Target, a metal-binding protein from Limimaricola: MKTIRTLATATVFGFAALPVLAQSMTLHKDPNCGCCTAHAEYLRENGFEVEIRETYDLATVNKEAGVPLGQQGCHTAVVDGYAISGHVPADLIKRFLEEKPEGAIGLTLPGMPMGAPGMGDDPEAQLDVMLIDAEGVSHPYPAE

Starting design, a nanobody numbered sequentially along the chain shown: EVQLVESGGGLVQAGGSLRLSCVASGITLSKFINAWYRQPPGNERDWVATINTFATRYADSVKGRFTVSRDNAKNTLYLQMNSLEPEDTATYYCWDLRNGIWGQGTLVTVSS

Every structure and every effect described here is computed, resting on how a structure prediction model scores the interface, and none of it has been measured.

## Design 1: I33V + R98N

The first design changes two binder residues, I33V in CDR1 and R98N in CDR3. Together they are predicted to be strongly beneficial: the design ranks far better than the start and becomes the incumbent.

In the starting design, the binder's Ile33 rests against Ala65, Gly66 and Ile105 of the target, while its Arg98 sits close to the target's Lys63, positive beside positive. Val33 is smaller and makes only light contact, with Lys63, Glu64, Ala65 and Gly66. The side chain of Asn98 hydrogen-bonds to the backbone of Lys63. Relief from the repulsion between Arg98 and Lys63 probably helps, but the two substitutions arrive together, so their shares cannot be separated.

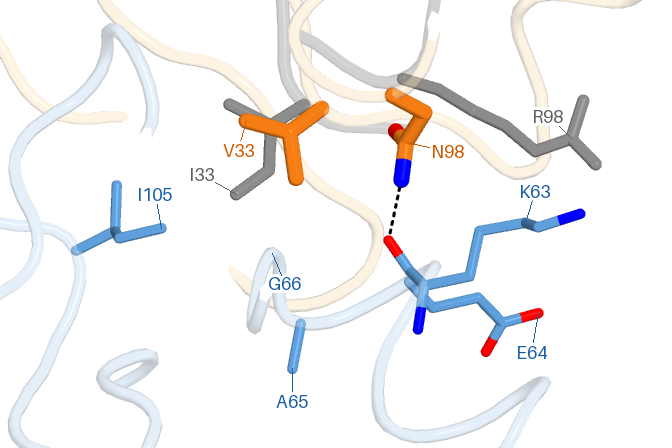
I33V + R98N beside target residues Lys63, Glu64, Ala65, Gly66 and Ile105, with the old side chains in gray, the new ones in orange and the target in blue. These views use one predicted model apiece and draw its polar contacts as dashes; some don't hold up in repeat predictions, and the text doesn't count them.

## Design 2: L97K

L97K, in CDR3, is predicted to be strongly deleterious. The design ranks far worse, and the incumbent stays.

In the incumbent, the binder's Leu97 lies against Glu135 and Gly136 of the target. Lys97 leaves them and leans on Gly66 instead. Nearby, three binder side chains lose hydrogen bonds: Tyr37 to the backbone of Glu135, Trp95 to the backbone of Ala134, and Arg57 to Tyr82. New contacts appear too, including a hydrogen bond from Asn52 to the backbone of Ala65, but they do not make up the difference. The likely problem is the charge that lysine brings to a spot where leucine had none; having the acidic Glu135 nearby does not rescue it.

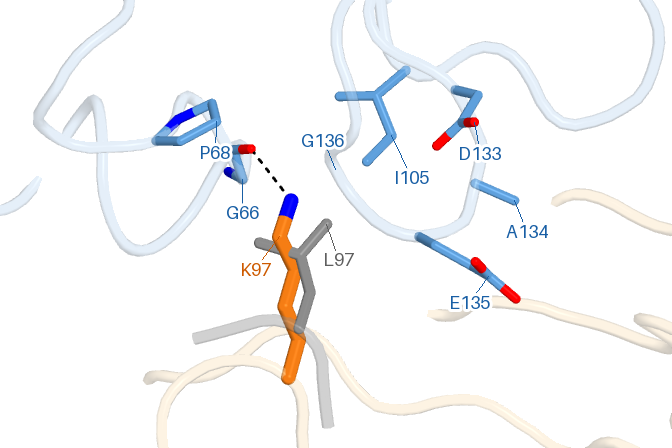
L97K, drawn with target residues including Gly66, Ile105, Ala134, Glu135 and Gly136.

## Design 3: V33W + N98W

Here CDR1 and CDR3 each receive a tryptophan, through V33W and N98W. The pair is predicted to be strongly deleterious, ranking far worse than the incumbent, which is kept.

Val33 touches the target only lightly, and the side chain of Asn98 holds the backbone of Lys63 through a hydrogen bond. With both tryptophans in place, the model no longer settles on a trustworthy placement at either position, so there are no new contacts to interpret. Two much larger side chains may simply be too bulky for the space available. Which of them does more harm is unknown.

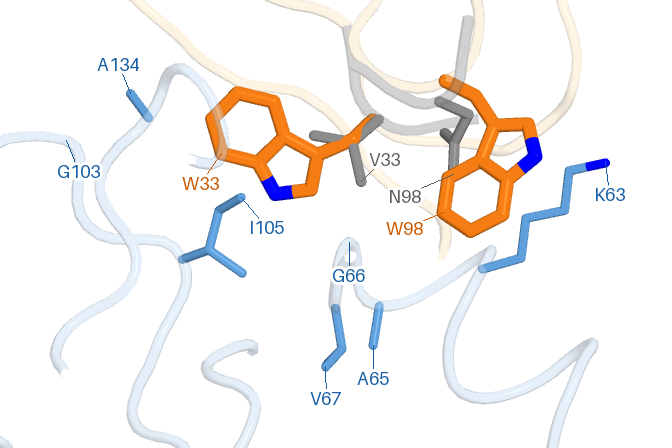
V33W + N98W near target residues Lys63, Ala65, Gly66, Ile105 and Ala134, among others.

## Design 4: K31Q + V33F

Two CDR1 substitutions, K31Q and V33F, are predicted to be neutral together. The design ranks about level with the incumbent, which remains in place.

The binder's Lys31 packs against the target's Glu64 and forms a salt bridge with it; Gln31 has no lasting contact. Phe33, by contrast, reaches well beyond Val33 and packs on Ala65, Gly66, Ile105 and Ala134. Asn52 gains a hydrogen bond to the backbone of Glu64, while Arg57 loses its hydrogen bond to Tyr82 and Tyr37 its packing on Glu135. One reading is that the larger nonpolar contact of Phe33 offsets the lost charge pair, though only the sum is seen. Position 33 appears to accept an aromatic ring of this size.

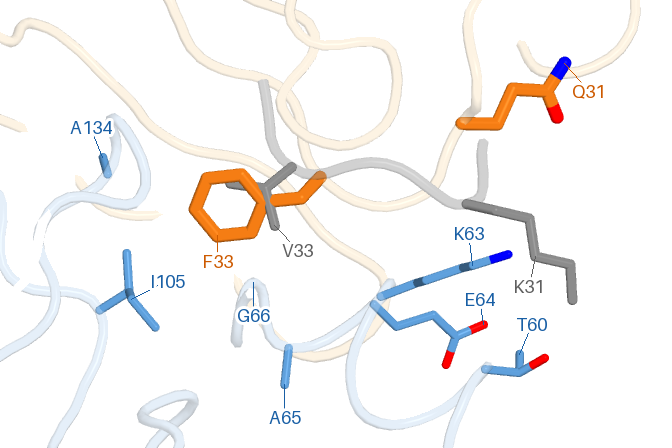
K31Q + V33F, with target residues Lys63, Glu64, Ala65, Gly66, Ile105 and Ala134 among those drawn.

## Design 5: F54G + L97A

F54G in CDR2 and L97A in CDR3 both cut a side chain down. The design is predicted to be strongly deleterious and ranks far worse, leaving the incumbent unchanged.

Before the change, the binder's Phe54 packs on Glu64, Ala65 and Val78, and Leu97 on Glu135 and Gly136. Afterward the complex has no reliable predicted arrangement, so the new contacts cannot be read. The loss of side-chain bulk at two contact points is a plausible cause, but the pair does not show whether one loss alone would be enough.

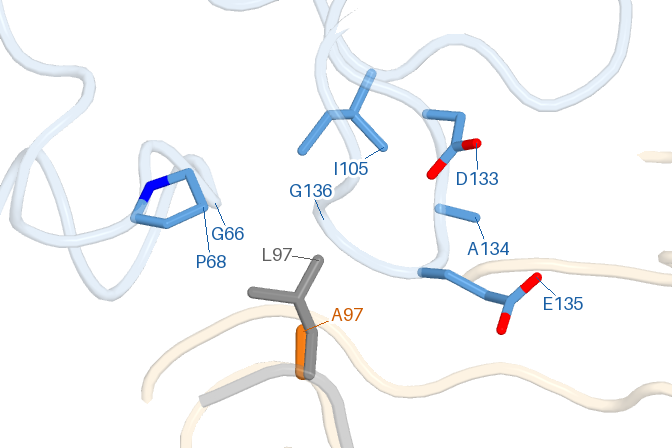
L97A, laid onto the earlier design's pose, near target residues Gly66, Ile105, Ala134, Glu135 and Gly136.

## Design 6: F54I + A55P

Neighboring CDR2 residues change in F54I and A55P. This combination too is predicted to be strongly deleterious: it ranks far worse, and the incumbent carries on.

Phe54 offers the target an aromatic face against Glu64, Ala65 and Val78, whereas Ala55 only grazes Gly81. Isoleucine remains nonpolar but lacks the ring, and proline restricts the backbone. The model gives no dependable pose for the result. Either the missing ring or the stiffer loop could be responsible, and this design cannot tell them apart.

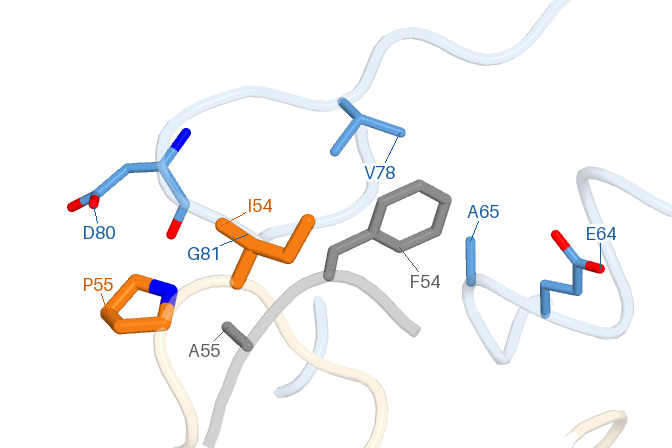
F54I + A55P, laid onto the earlier design's pose, beside target residues Glu64, Ala65, Val78, Asp80 and Gly81.

## Design 7: W95S

W95S is a lone substitution in CDR3, and it is predicted to be strongly deleterious. It ranks far worse, so the incumbent holds.

The side chain of Trp95 does two jobs in the binder: it hydrogen-bonds to the backbone of the target's Ala134 and packs on Glu135. Ser95 does neither with any persistence. Tyr37 shifts its hydrogen bond from the backbone of Glu135 to that of Ala134, and Thr53 picks up one to Glu64, yet Trp102 loses its packing on Glu135 and Asp60 its packing on Glu102. Serine is probably too small to replace the broad aromatic contact. Because nothing else changes, the loss can be assigned to this position.

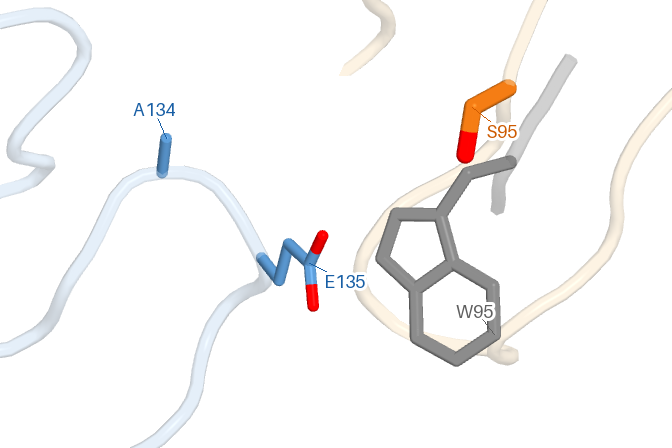
W95S, shown with target residues Ala134 and Glu135.

## Design 8: G100K

G100K, also in CDR3, is predicted to be beneficial. The design ranks better than the incumbent and takes its place.

Gly100 has no lasting contact with the target. Lys100 comes into light contact with Glu135 and Gly136. A positive charge near the acidic Glu135 is a reasonable source of the gain, and as a single substitution it earns the credit alone. Still, the contacts are slight and explain the improvement only in part.

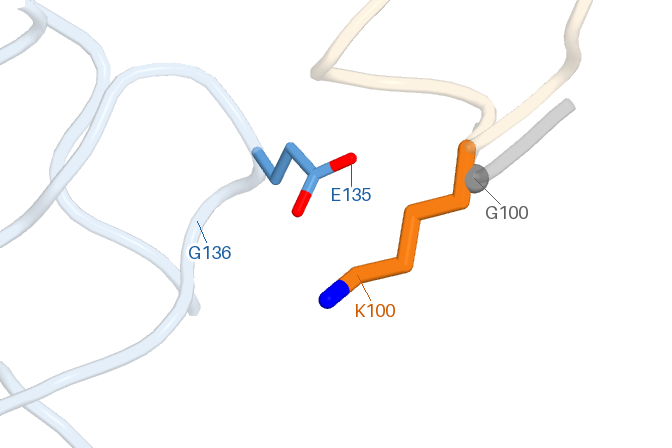
G100K, shown with target residues Glu135 and Gly136.

## Design 9: T53S

T53S, in CDR2, is predicted to be neutral. It ranks about the same as the incumbent, which is retained.

Thr53 brushes against the target's Glu64, and Ser53 does likewise. The two side chains share a hydroxyl group and differ by one methyl, so a small effect is unsurprising where the contact is this light.

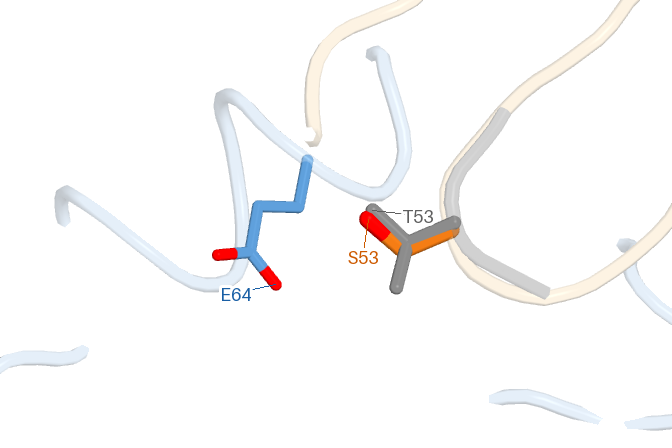
T53S, shown with target residue Glu64.

## Design 10: K31G + T53S

K31G in CDR1 joins T53S in CDR2. The pair is predicted to be neutral, and the incumbent does not change.

Lys31 packs on Glu64 in the incumbent; Gly31, with no side chain to offer, just skims Lys63 and Glu64. Ser53 now packs on Glu64, which may compensate in part. Since T53S alone is also neutral, removing the lysine side chain appears to cost little in this setting.

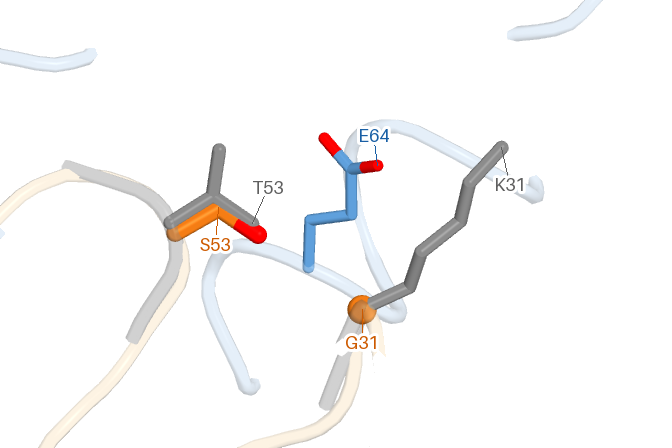
K31G + T53S, shown with target residue Glu64.

## Design 11: R57V + K100P

R57V in CDR2 and K100P in CDR3 are predicted to be strongly deleterious together. The design ranks far worse, and the incumbent survives.

Arg57 is one of the binder's busiest residues. Its side chain hydrogen-bonds to the backbone of Asp80, forms a salt bridge with that same residue, and both hydrogen-bonds to and packs on Tyr82. Lys100 adds its light contact with Glu135 and Gly136. The new design has no confident placement. Valine can supply neither the charge nor the hydrogen bonds of arginine, a likely part of the damage, though K100P may contribute as well.

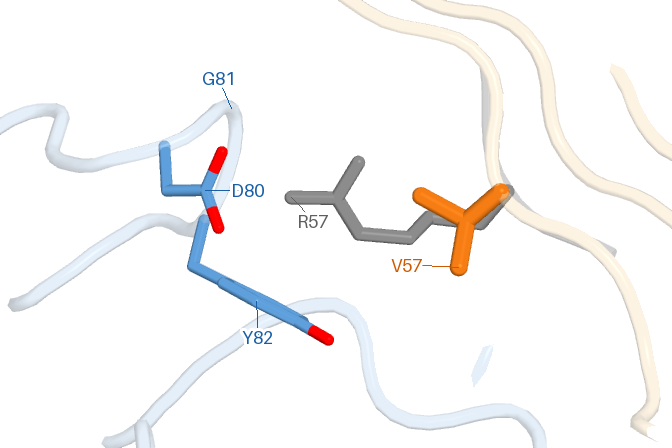
R57V, laid onto the earlier design's pose, beside target residues Asp80, Gly81 and Tyr82.

## Design 12: W95F + L97F

Two CDR3 residues become phenylalanine through W95F and L97F. The design is predicted to be strongly deleterious, ranking far worse than the incumbent, which stays.

Phe97 makes more contacts than Leu97 did, spreading over Gly66, Pro68, Ile105, Ala134, Glu135 and Gly136. Phe95, however, only skims Ala134 and Glu135, and Tyr37 loses both its packing on Glu135 and its hydrogen bond to that residue's backbone. Phenylalanine keeps an aromatic ring but cannot make the side-chain hydrogen bond that Trp95 gives to Ala134, which may be what matters. Broader packing at 97 does not rescue the pair.

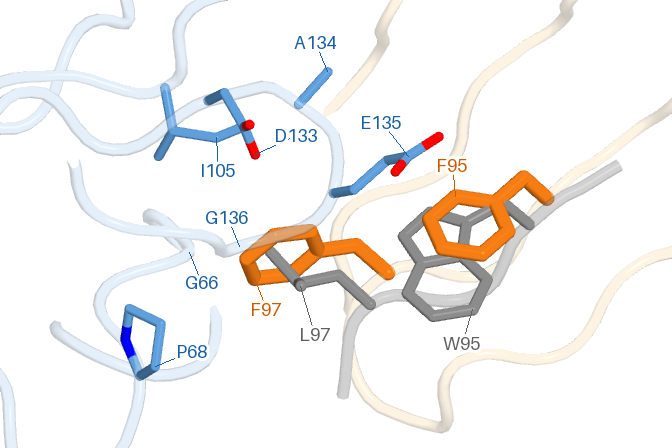
W95F + L97F, with target residues Gly66, Pro68, Ile105, Ala134, Glu135 and Gly136 among those drawn.

## Design 13: R57Y

R57Y, alone in CDR2, is predicted to be strongly deleterious. It ranks far worse, and the incumbent is kept.

Tyr57 keeps none of arginine's contacts with Asp80 and Tyr82, and the whole binder shifts on the target. Lys31 also loses its packing on Glu64. Tyrosine is uncharged, so it cannot replace the salt bridge to Asp80. With no second substitution present, the result ties the loss to position 57.

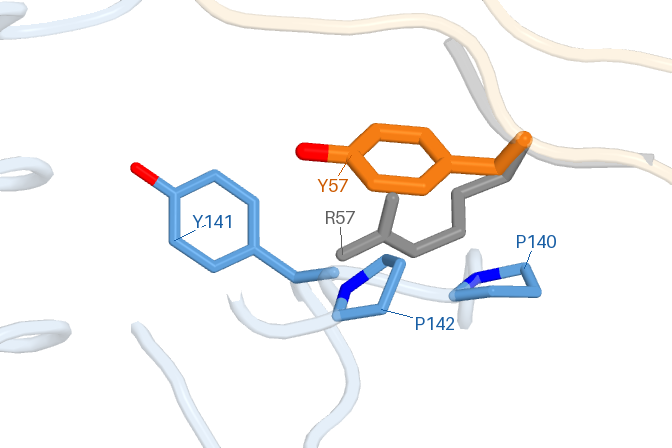
R57Y, with the old binder laid onto the new pose, near target residues Pro140, Tyr141 and Pro142.

## Design 14: K31G + L97Q

K31G in CDR1 and L97Q in CDR3 are predicted to be neutral in combination. The incumbent stays where it is.

Gly31 retains only a faint touch on Glu64. Gln97 gives up Leu97's packing on Glu135 but packs on Gly66 and Gly136, and its side chain hydrogen-bonds to the backbone of Gly66. Elsewhere, Arg57 loses its salt bridge with Asp80. Glutamine is polar yet uncharged, which may be why it is tolerated at 97 where lysine is not.

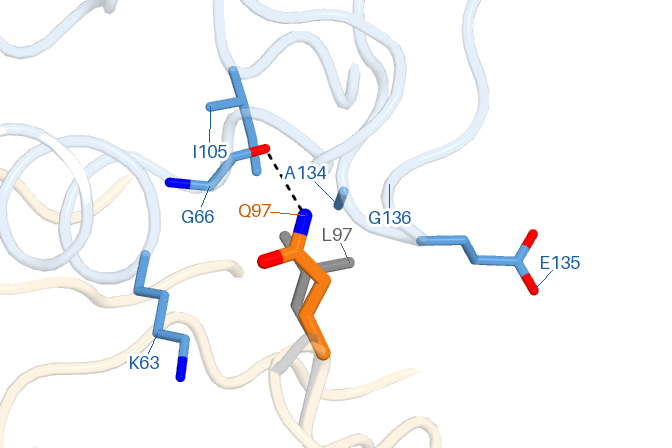
L97Q, with target residues Gly66, Ile105, Ala134, Glu135 and Gly136 among those drawn.

## Design 15: A59T

A59T, at the end of CDR2, is predicted to be neutral, and the incumbent is not replaced.

Ala59 lies lightly against the target's Glu102, and Thr59 adds a hydrogen bond to it. At the same time, neighboring Asp60 loses its own backbone hydrogen bond to Glu102 and its packing there. The gain and the loss fall on the same target residue and plausibly cancel.

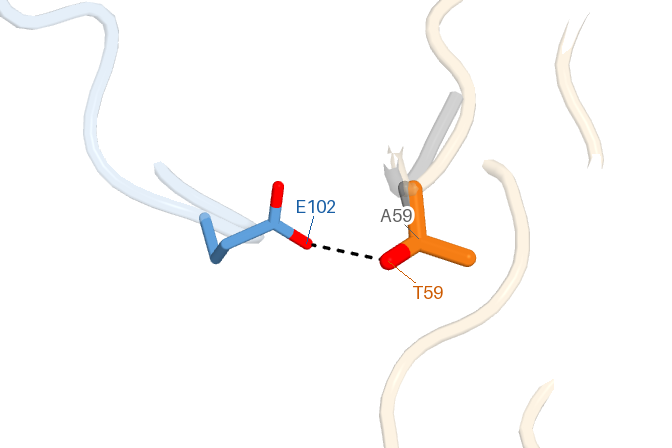
A59T, shown with target residue Glu102.

## What this target wants from a binder

The best design overall is Design 8, which carries I33V, R98N and G100K and is predicted to rank far better than the start: EVQLVESGGGLVQAGGSLRLSCVASGITLSKFVNAWYRQPPGNERDWVATINTFATRYADSVKGRFTVSRDNAKNTLYLQMNSLEPEDTATYYCWDLNNKIWGQGTLVTVSS

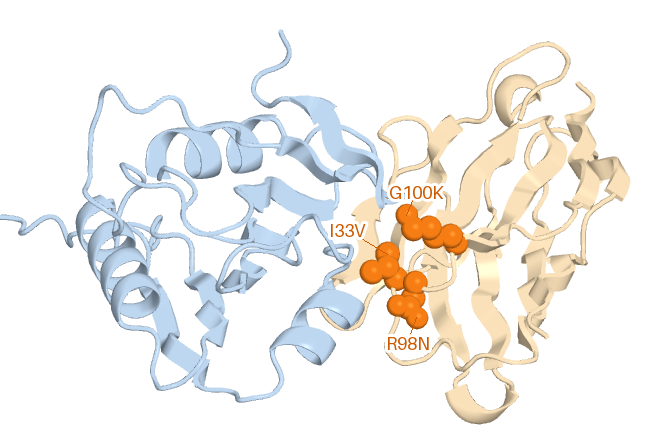
The whole final complex, with the target in pale blue, the binder in pale orange and the side chains that differ from the start as orange spheres.

The predictions favor a binder that keeps Trp95 and Arg57. Position 95 calls for a large aromatic side chain that can also hydrogen-bond, reaching the backbone of Ala134 and packing on Glu135. Serine fails there alone, and phenylalanine fails in company with L97F. Position 57 calls for a long, positively charged side chain to meet Asp80 and Tyr82; tyrosine fails alone, and valine fails alongside K100P.

Position 97 favors a fairly large, uncharged side chain. Leucine serves, and glutamine is tolerated beside K31G, but lysine is strongly disfavored. Alanine and phenylalanine appear only in failing pairs, so their own effects remain open. Phe54 looks worth keeping for its packing on Glu64, Ala65 and Val78, although both designs that replace it also change another residue.

Charge deserves attention around the edges. A lysine at 100, near Glu135, is favored, while an arginine at 98, near Lys63, is best avoided; asparagine is the better-supported choice, with the caution that it arrived together with I33V. Position 33 accepts valine, and phenylalanine when paired with K31Q, but tryptophan at both 33 and 98 is a poor bet. Positions 31, 53 and 59 are more forgiving, and the changes tried there bring no predicted gain.